The starting design was a nanobody modelled against the plasmid stabilization system protein ParE, where it lay across a strand and a neighbouring helix.

Target sequence: MYRISITAQAQAEADAAYAWMYEHISPIFAEKWYQQLFENIETLTRHPNRCPIASESHKFPVEIRELLYGRSKHSKHRILFTVADDVVQILYVRHTARDEEES

Starting nanobody, numbered sequentially along the chain: EVQLQASGGGLVQPGGSLRLSCAASGITVSDSFVSWYRQAPGKQREVVATISKKGTEIYQDSVEGRFTISRDMAKNTVYLQMNSLKPEDTAVYFCNARRADGGGESYWGQGTQVTVSS

The effect of each mutation was inferred from predicted complexes, so structures and outcomes alike were computed rather than measured.

Along the target's strand, the binder's Y59 made backbone hydrogen bonds with I4 and I6. Framework residues extended this edge: D61 hydrogen-bonded to target I6 and Q89, E64 formed a salt bridge with target R3, and V47 rested against target Q11. The binder's I58 lay among target I4, I6 and F38. On the helix, binder F33 met target Q35 and F38, while S52 and T56 in CDR2 hydrogen-bonded to target E42. From CDR3, R98 paired with target E31 and the backbone of A100 bonded to target Q35. This design was the first incumbent, the running best on which mutations were made and against which they were judged.

I58->V was predicted to bind far worse. The isoleucine had reached target I4, I6 and F38, a hydrophobic patch spanning strand and helix, and with valine the complex could no longer be modelled reliably. Valine is just one carbon smaller, which suggested that this patch needed a side chain of sufficient reach.

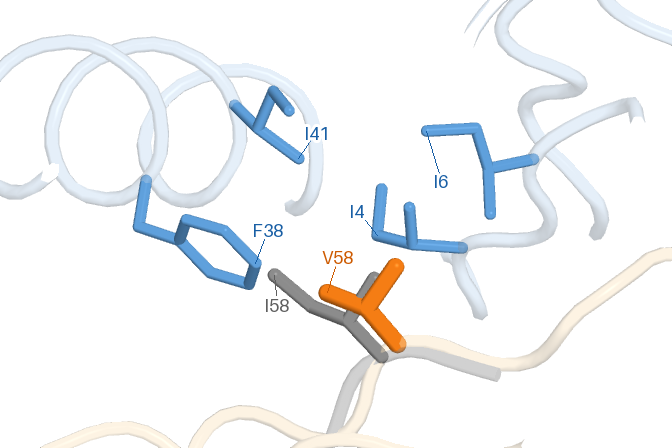
Binder I58->V beside target I4, I6, F38 and I41, with the old side chain gray, the new one orange and target residues blue. In every panel, a dashed line is a polar contact in that particular model; the discussion ignores those that don't recur across predictions.

E57->W came out far behind in the prediction. This CDR2 glutamate had only grazed target I4, yet the tryptophan design had no dependable placement. So faint a contact did not explain the loss, though a bulky ring may have disturbed the binder's own structure.

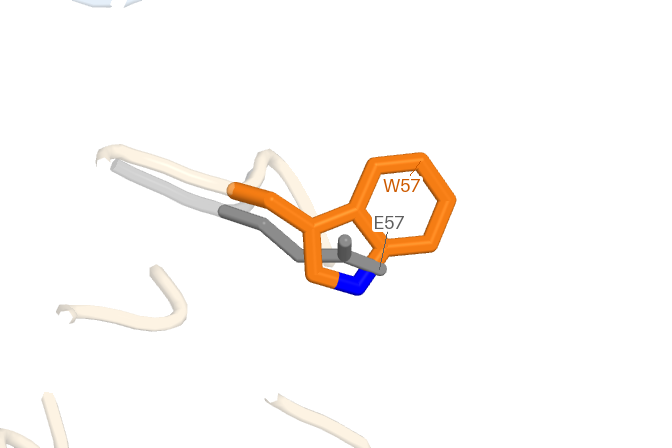
Binder E57->W, with no target residue close enough to be drawn.

I58->Y + Y59->F + E105->Y underperformed badly in silico, leaving the binding mode uncertain. Binder I58 had occupied the hydrophobic patch, Y59 had paired with the target's strand, and E105 in CDR3 had brushed target E31. A rigid tyrosine may have fitted the patch poorly, but the three effects could not be separated.

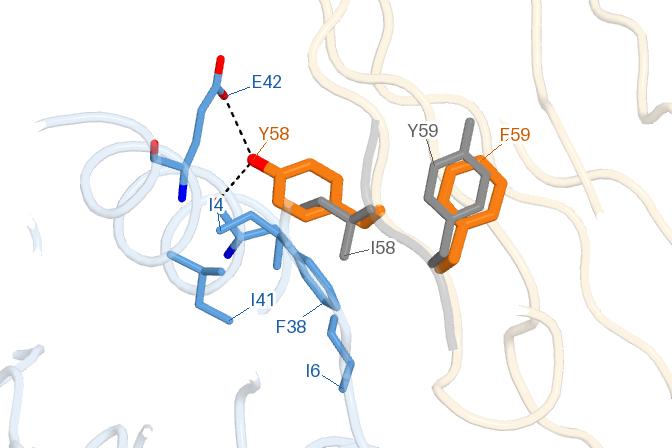
Binder I58->Y and Y59->F near target I4, I6, F38, I41 and E42.

Y59->F alone scored level with the incumbent in the prediction and was not kept. Phenylalanine retained the hydrogen bonds to target I4 and I6, which used the backbone and had no need of the tyrosine hydroxyl. This made it an unlikely sole cause of the preceding loss.

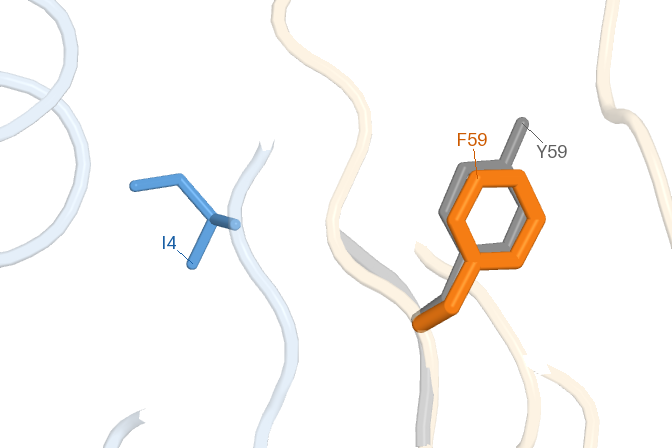
Binder Y59->F beside target I4.

F33->N was predicted to bind about as well as the incumbent, which stayed in place. The CDR1 ring had leaned on target Q35 and F38, whereas the smaller, polar asparagine hardly reached them. Despite its contacts, the ring apparently contributed little on balance.

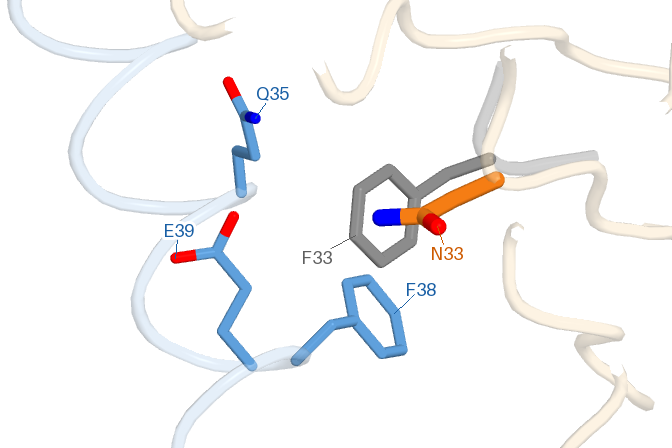
Binder F33->N near target Q35, F38 and E39.

E105->D made no appreciable difference in silico and was set aside. Shortening the acidic side chain removed its marginal contact with target E31, as might be expected to matter little at the rim of an interface.

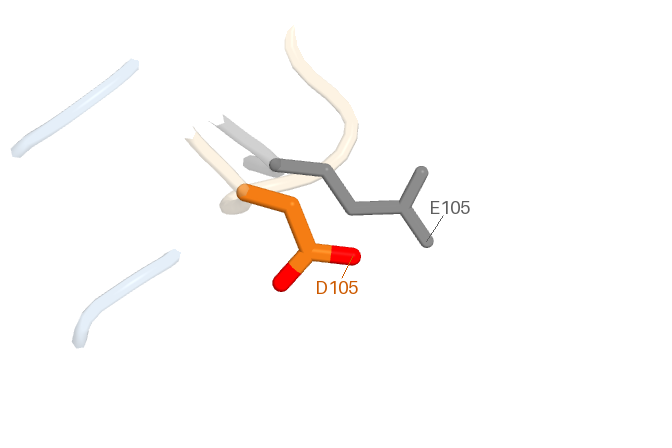
Binder E105->D, with no target residue near enough to be shown.

T56->E + G103->W + S106->V scored far below the incumbent, with no reliable predicted complex. Binder T56 had hydrogen-bonded to target E42, while in CDR3 G103 had made no lasting contact and S106 had skimmed target E31. Setting one carboxylate against another was a plausible cause, although the loop mutations could also have contributed.

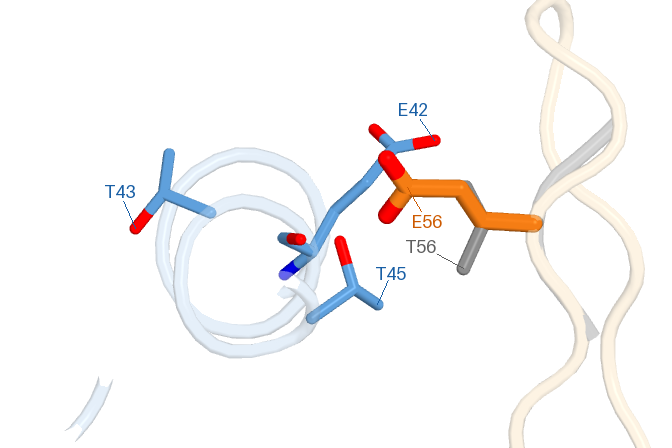
Binder T56->E, laid onto the earlier design's pose, near target E42, T43 and T45.

With T56->I, the design was predicted to bind far worse, and its placement became doubtful. Threonine had both lain against target E42 and hydrogen-bonded to it. Isoleucine keeps the branched shape but is larger and has no hydroxyl, so the site appeared to need a small polar partner for the carboxylate.

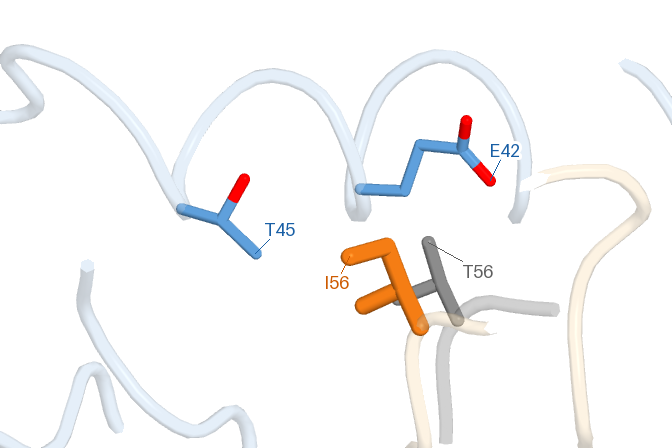
Binder T56->I beside target E42 and T45.

Y59->P came out ahead in the prediction and became the incumbent. Proline has no amide hydrogen to donate, and the backbone bond to target I4 disappeared while that to I6 remained. Binder D61 gained close contact with target I6, and A100 lost its bond to target Q35. The contacts did not readily explain the gain; proline may have held the backbone in a shape suited to the remaining pairing.

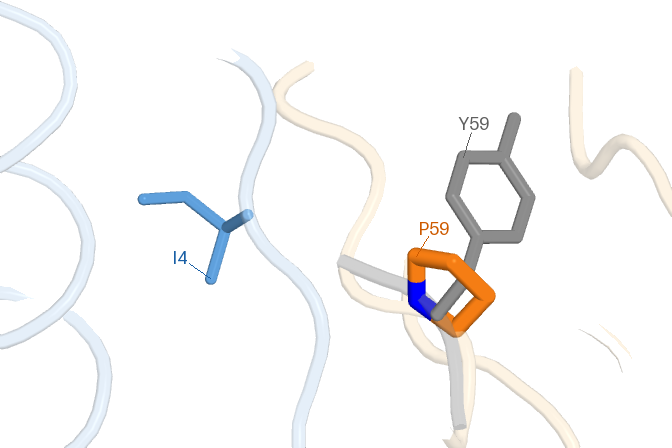
Binder Y59->P beside target I4.

S52->T outperformed that proline design in silico and was carried forward. Threonine preserved the serine's hydrogen bond to target E42 and also nestled against that residue, while the bond from binder A100 to target Q35 returned. The added methyl group probably improved the fit without sacrificing the hydroxyl.

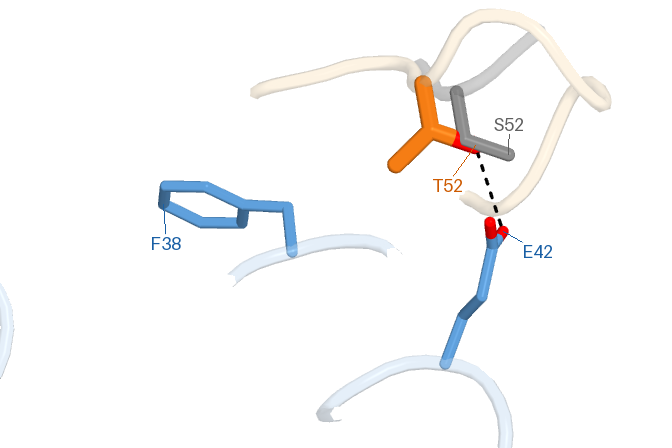
Binder S52->T near target F38 and E42.

F33->N + I58->T + G102->S fell far behind in the prediction, and no trustworthy arrangement emerged. Binder G102 in CDR3 had only lightly touched target I28, E31 and Q35, and asparagine at 33 had been tolerated earlier. Suspicion therefore fell on position 58, where threonine was both short and polar for the hydrophobic patch, though this design did not isolate it.

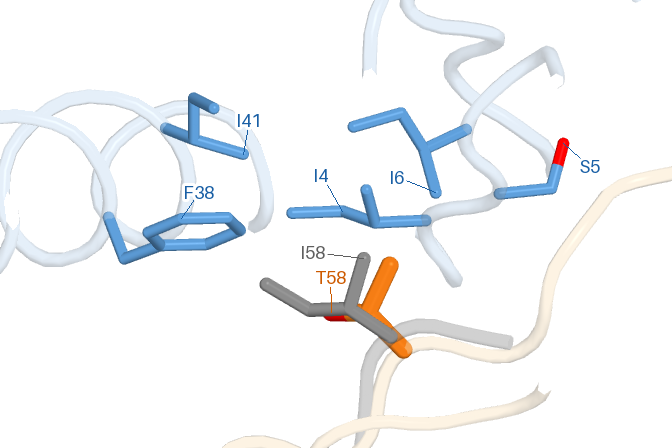
Binder I58->T, laid onto the earlier design's pose, near target I4, S5, I6, F38 and I41.

K54->Y was predicted to bind much worse. The CDR2 lysine had lain against target E42; tyrosine kept that contact and also reached target E39, forming a hydrogen bond. However, binder T52 lost its snug fit against E42. The stiff ring may have displaced its neighbour, and the new contacts did not compensate.

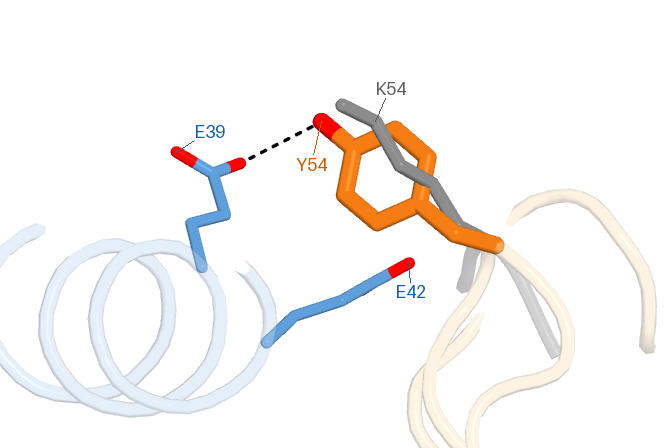
Binder K54->Y beside target E39 and E42.

T56->K also underperformed heavily in silico. Threonine's hydrogen bond and close fit to target E42 gave way to a complex too uncertain to interpret. Lysine might seem a natural partner for glutamate, but acidic, hydrophobic and basic replacements had now all appeared in much weaker predictions, suggesting that a precisely placed small hydroxyl mattered more than charge.

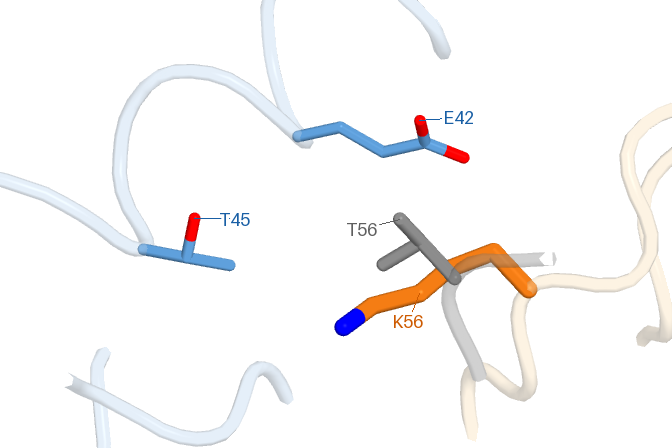
Binder T56->K near target E42 and T45.

G104->A scored above the incumbent in the prediction and replaced it. The CDR3 glycine had made only glancing contact with target Y22, P27 and E31, whereas alanine settled against P27 and I28. Binder A100 again lost its bond to target Q35. A methyl group suited this small nonpolar surface and may also have steadied a glycine-rich loop.

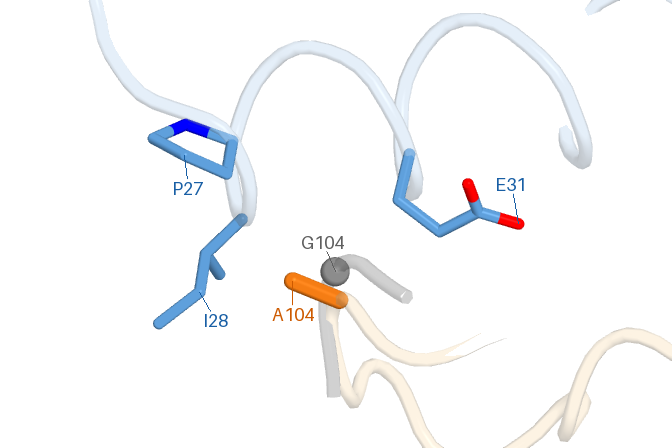
Binder G104->A beside target P27, I28 and E31.

I58->M left predicted binding essentially unchanged, and isoleucine was retained. In this incumbent, I58 lay against target I4 and I6; methionine extended to F38, I41 and E42 as well. A long, flexible hydrophobic chain was thus accommodated where the shorter valine had not been, but its wider reach brought no evident benefit.

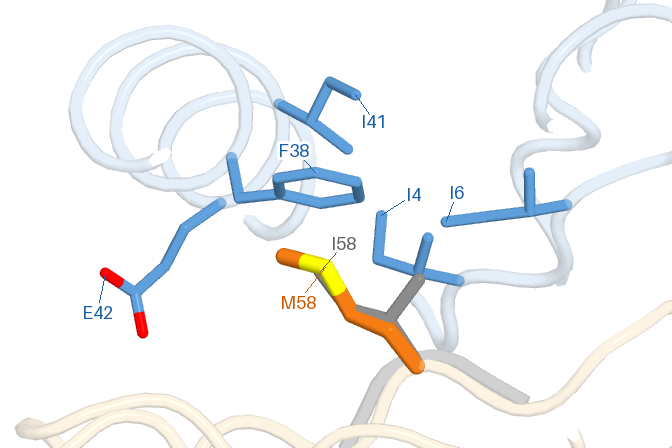
Binder I58->M among target I4, I6, F38, I41 and E42.

F33->L + K54->R + S106->T was predicted to bind better, and all three mutations entered the incumbent. Binder F33 had by then been touching target Q35, F38 and E39, and leucine shifted to Y34 and F38. Arginine at 54 lay against target E42 as lysine had, and position 106 remained without stable contact.

Around them, binder T50 gained contact with target F38, and K53 formed a salt bridge with target E39. A backbone bond to target Q35 passed from binder R99 to R98, and A104 drew away from target I28. The smaller leucine may have let the surfaces settle together, but the gain could be assigned only to the set.

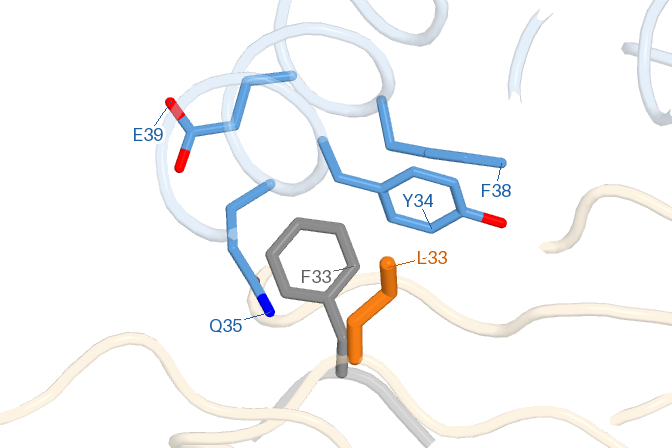
Binder F33->L near target Y34, Q35, F38 and E39.

T50->D + T52->S + A100->L came out far behind in silico, without a credible binding mode. Binder T50 had rested on target F38, T52 on E42, and A100 on E31 and K32. Serine at 52 had supported earlier complexes, so a charge beside the aromatic F38 or crowding by leucine seemed likelier causes, though neither was tested alone.

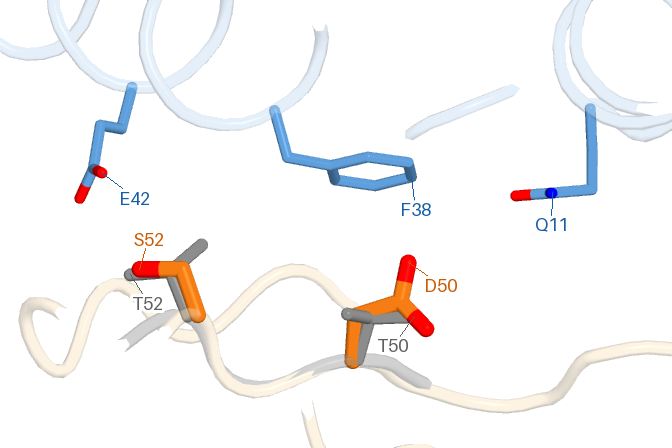
Binder T50->D and T52->S, laid onto the earlier design's pose, near target Q11, F38 and E42.

The reversion R54->K scored on a par with the incumbent in the prediction, and arginine stayed. Both side chains lay against target E42, implying that arginine had not been essential to the earlier three-mutation gain.

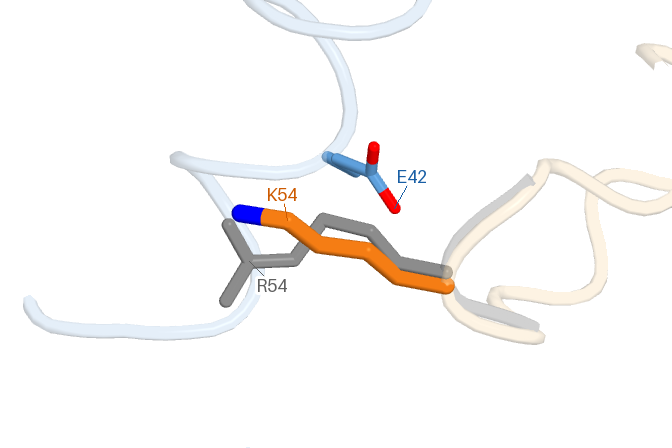
Binder R54->K beside target E42.

R54->L was likewise predicted to bind no better or worse and was not adopted. Leucine maintained the contact with target E42, and binder Q60 gained a hydrogen bond to the backbone of target A8. Positive charge therefore seemed dispensable at 54, making the ring's shape a likelier reason for the poor tyrosine result than loss of charge.

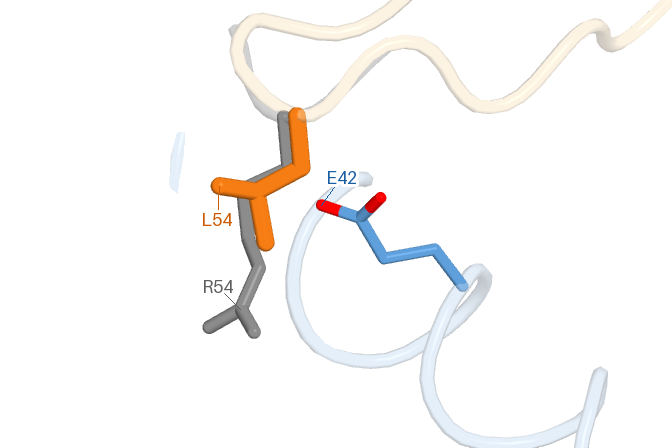
Binder R54->L beside target E42.

The best design overall carried F33->L + S52->T + K54->R + Y59->P + G104->A + S106->T. It was predicted to bind far better than the starting nanobody, with a confidently modelled interface.

Final sequence: EVQLQASGGGLVQPGGSLRLSCAASGITVSDSLVSWYRQAPGKQREVVATITKRGTEIPQDSVEGRFTISRDMAKNTVYLQMNSLKPEDTAVYFCNARRADGGAETYWGQGTQVTVSS

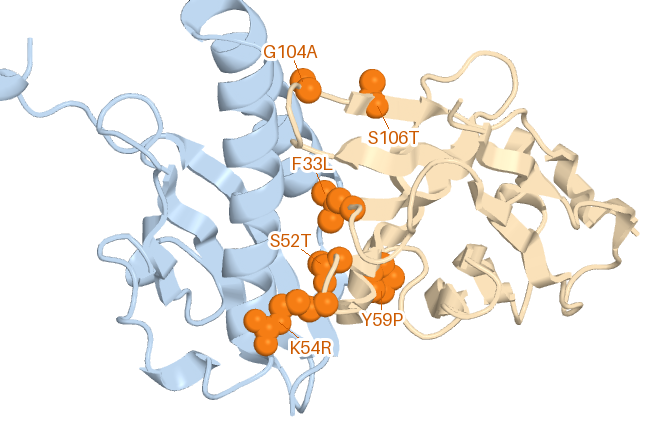
The final complex, with the target pale blue, the binder pale orange and side chains that differ from the start as orange spheres.

Taken together, the predictions favored a binder that covered the target's hydrophobic I4, I6 and F38 while satisfying E42 beside them. That meant isoleucine or methionine at binder position 58, and small hydroxyl-bearing residues at 52 and 56, with threonine preferred at both. Along the strand they favored proline at 59, whose backbone bonded to target I6, as did that of D61. Alanine at 104 suited the surface around target P27. The best model also held salt bridges from binder E64, K53 and R98 to target R3, E39 and E31, although those positions were never varied.

There was more latitude at binder position 33, where leucine was part of an improved design, and at 54, which accepted lysine, arginine or leucine. The predictions disfavored shortening 58 to valine, replacing the hydroxyl at 56 with a larger hydrophobic or charged group, and placing large aromatic rings at 54 or 57. On this target they tended to reward modest refinements of shape that left the hydrophobic patch covered and the hydrogen bonds to E42 intact.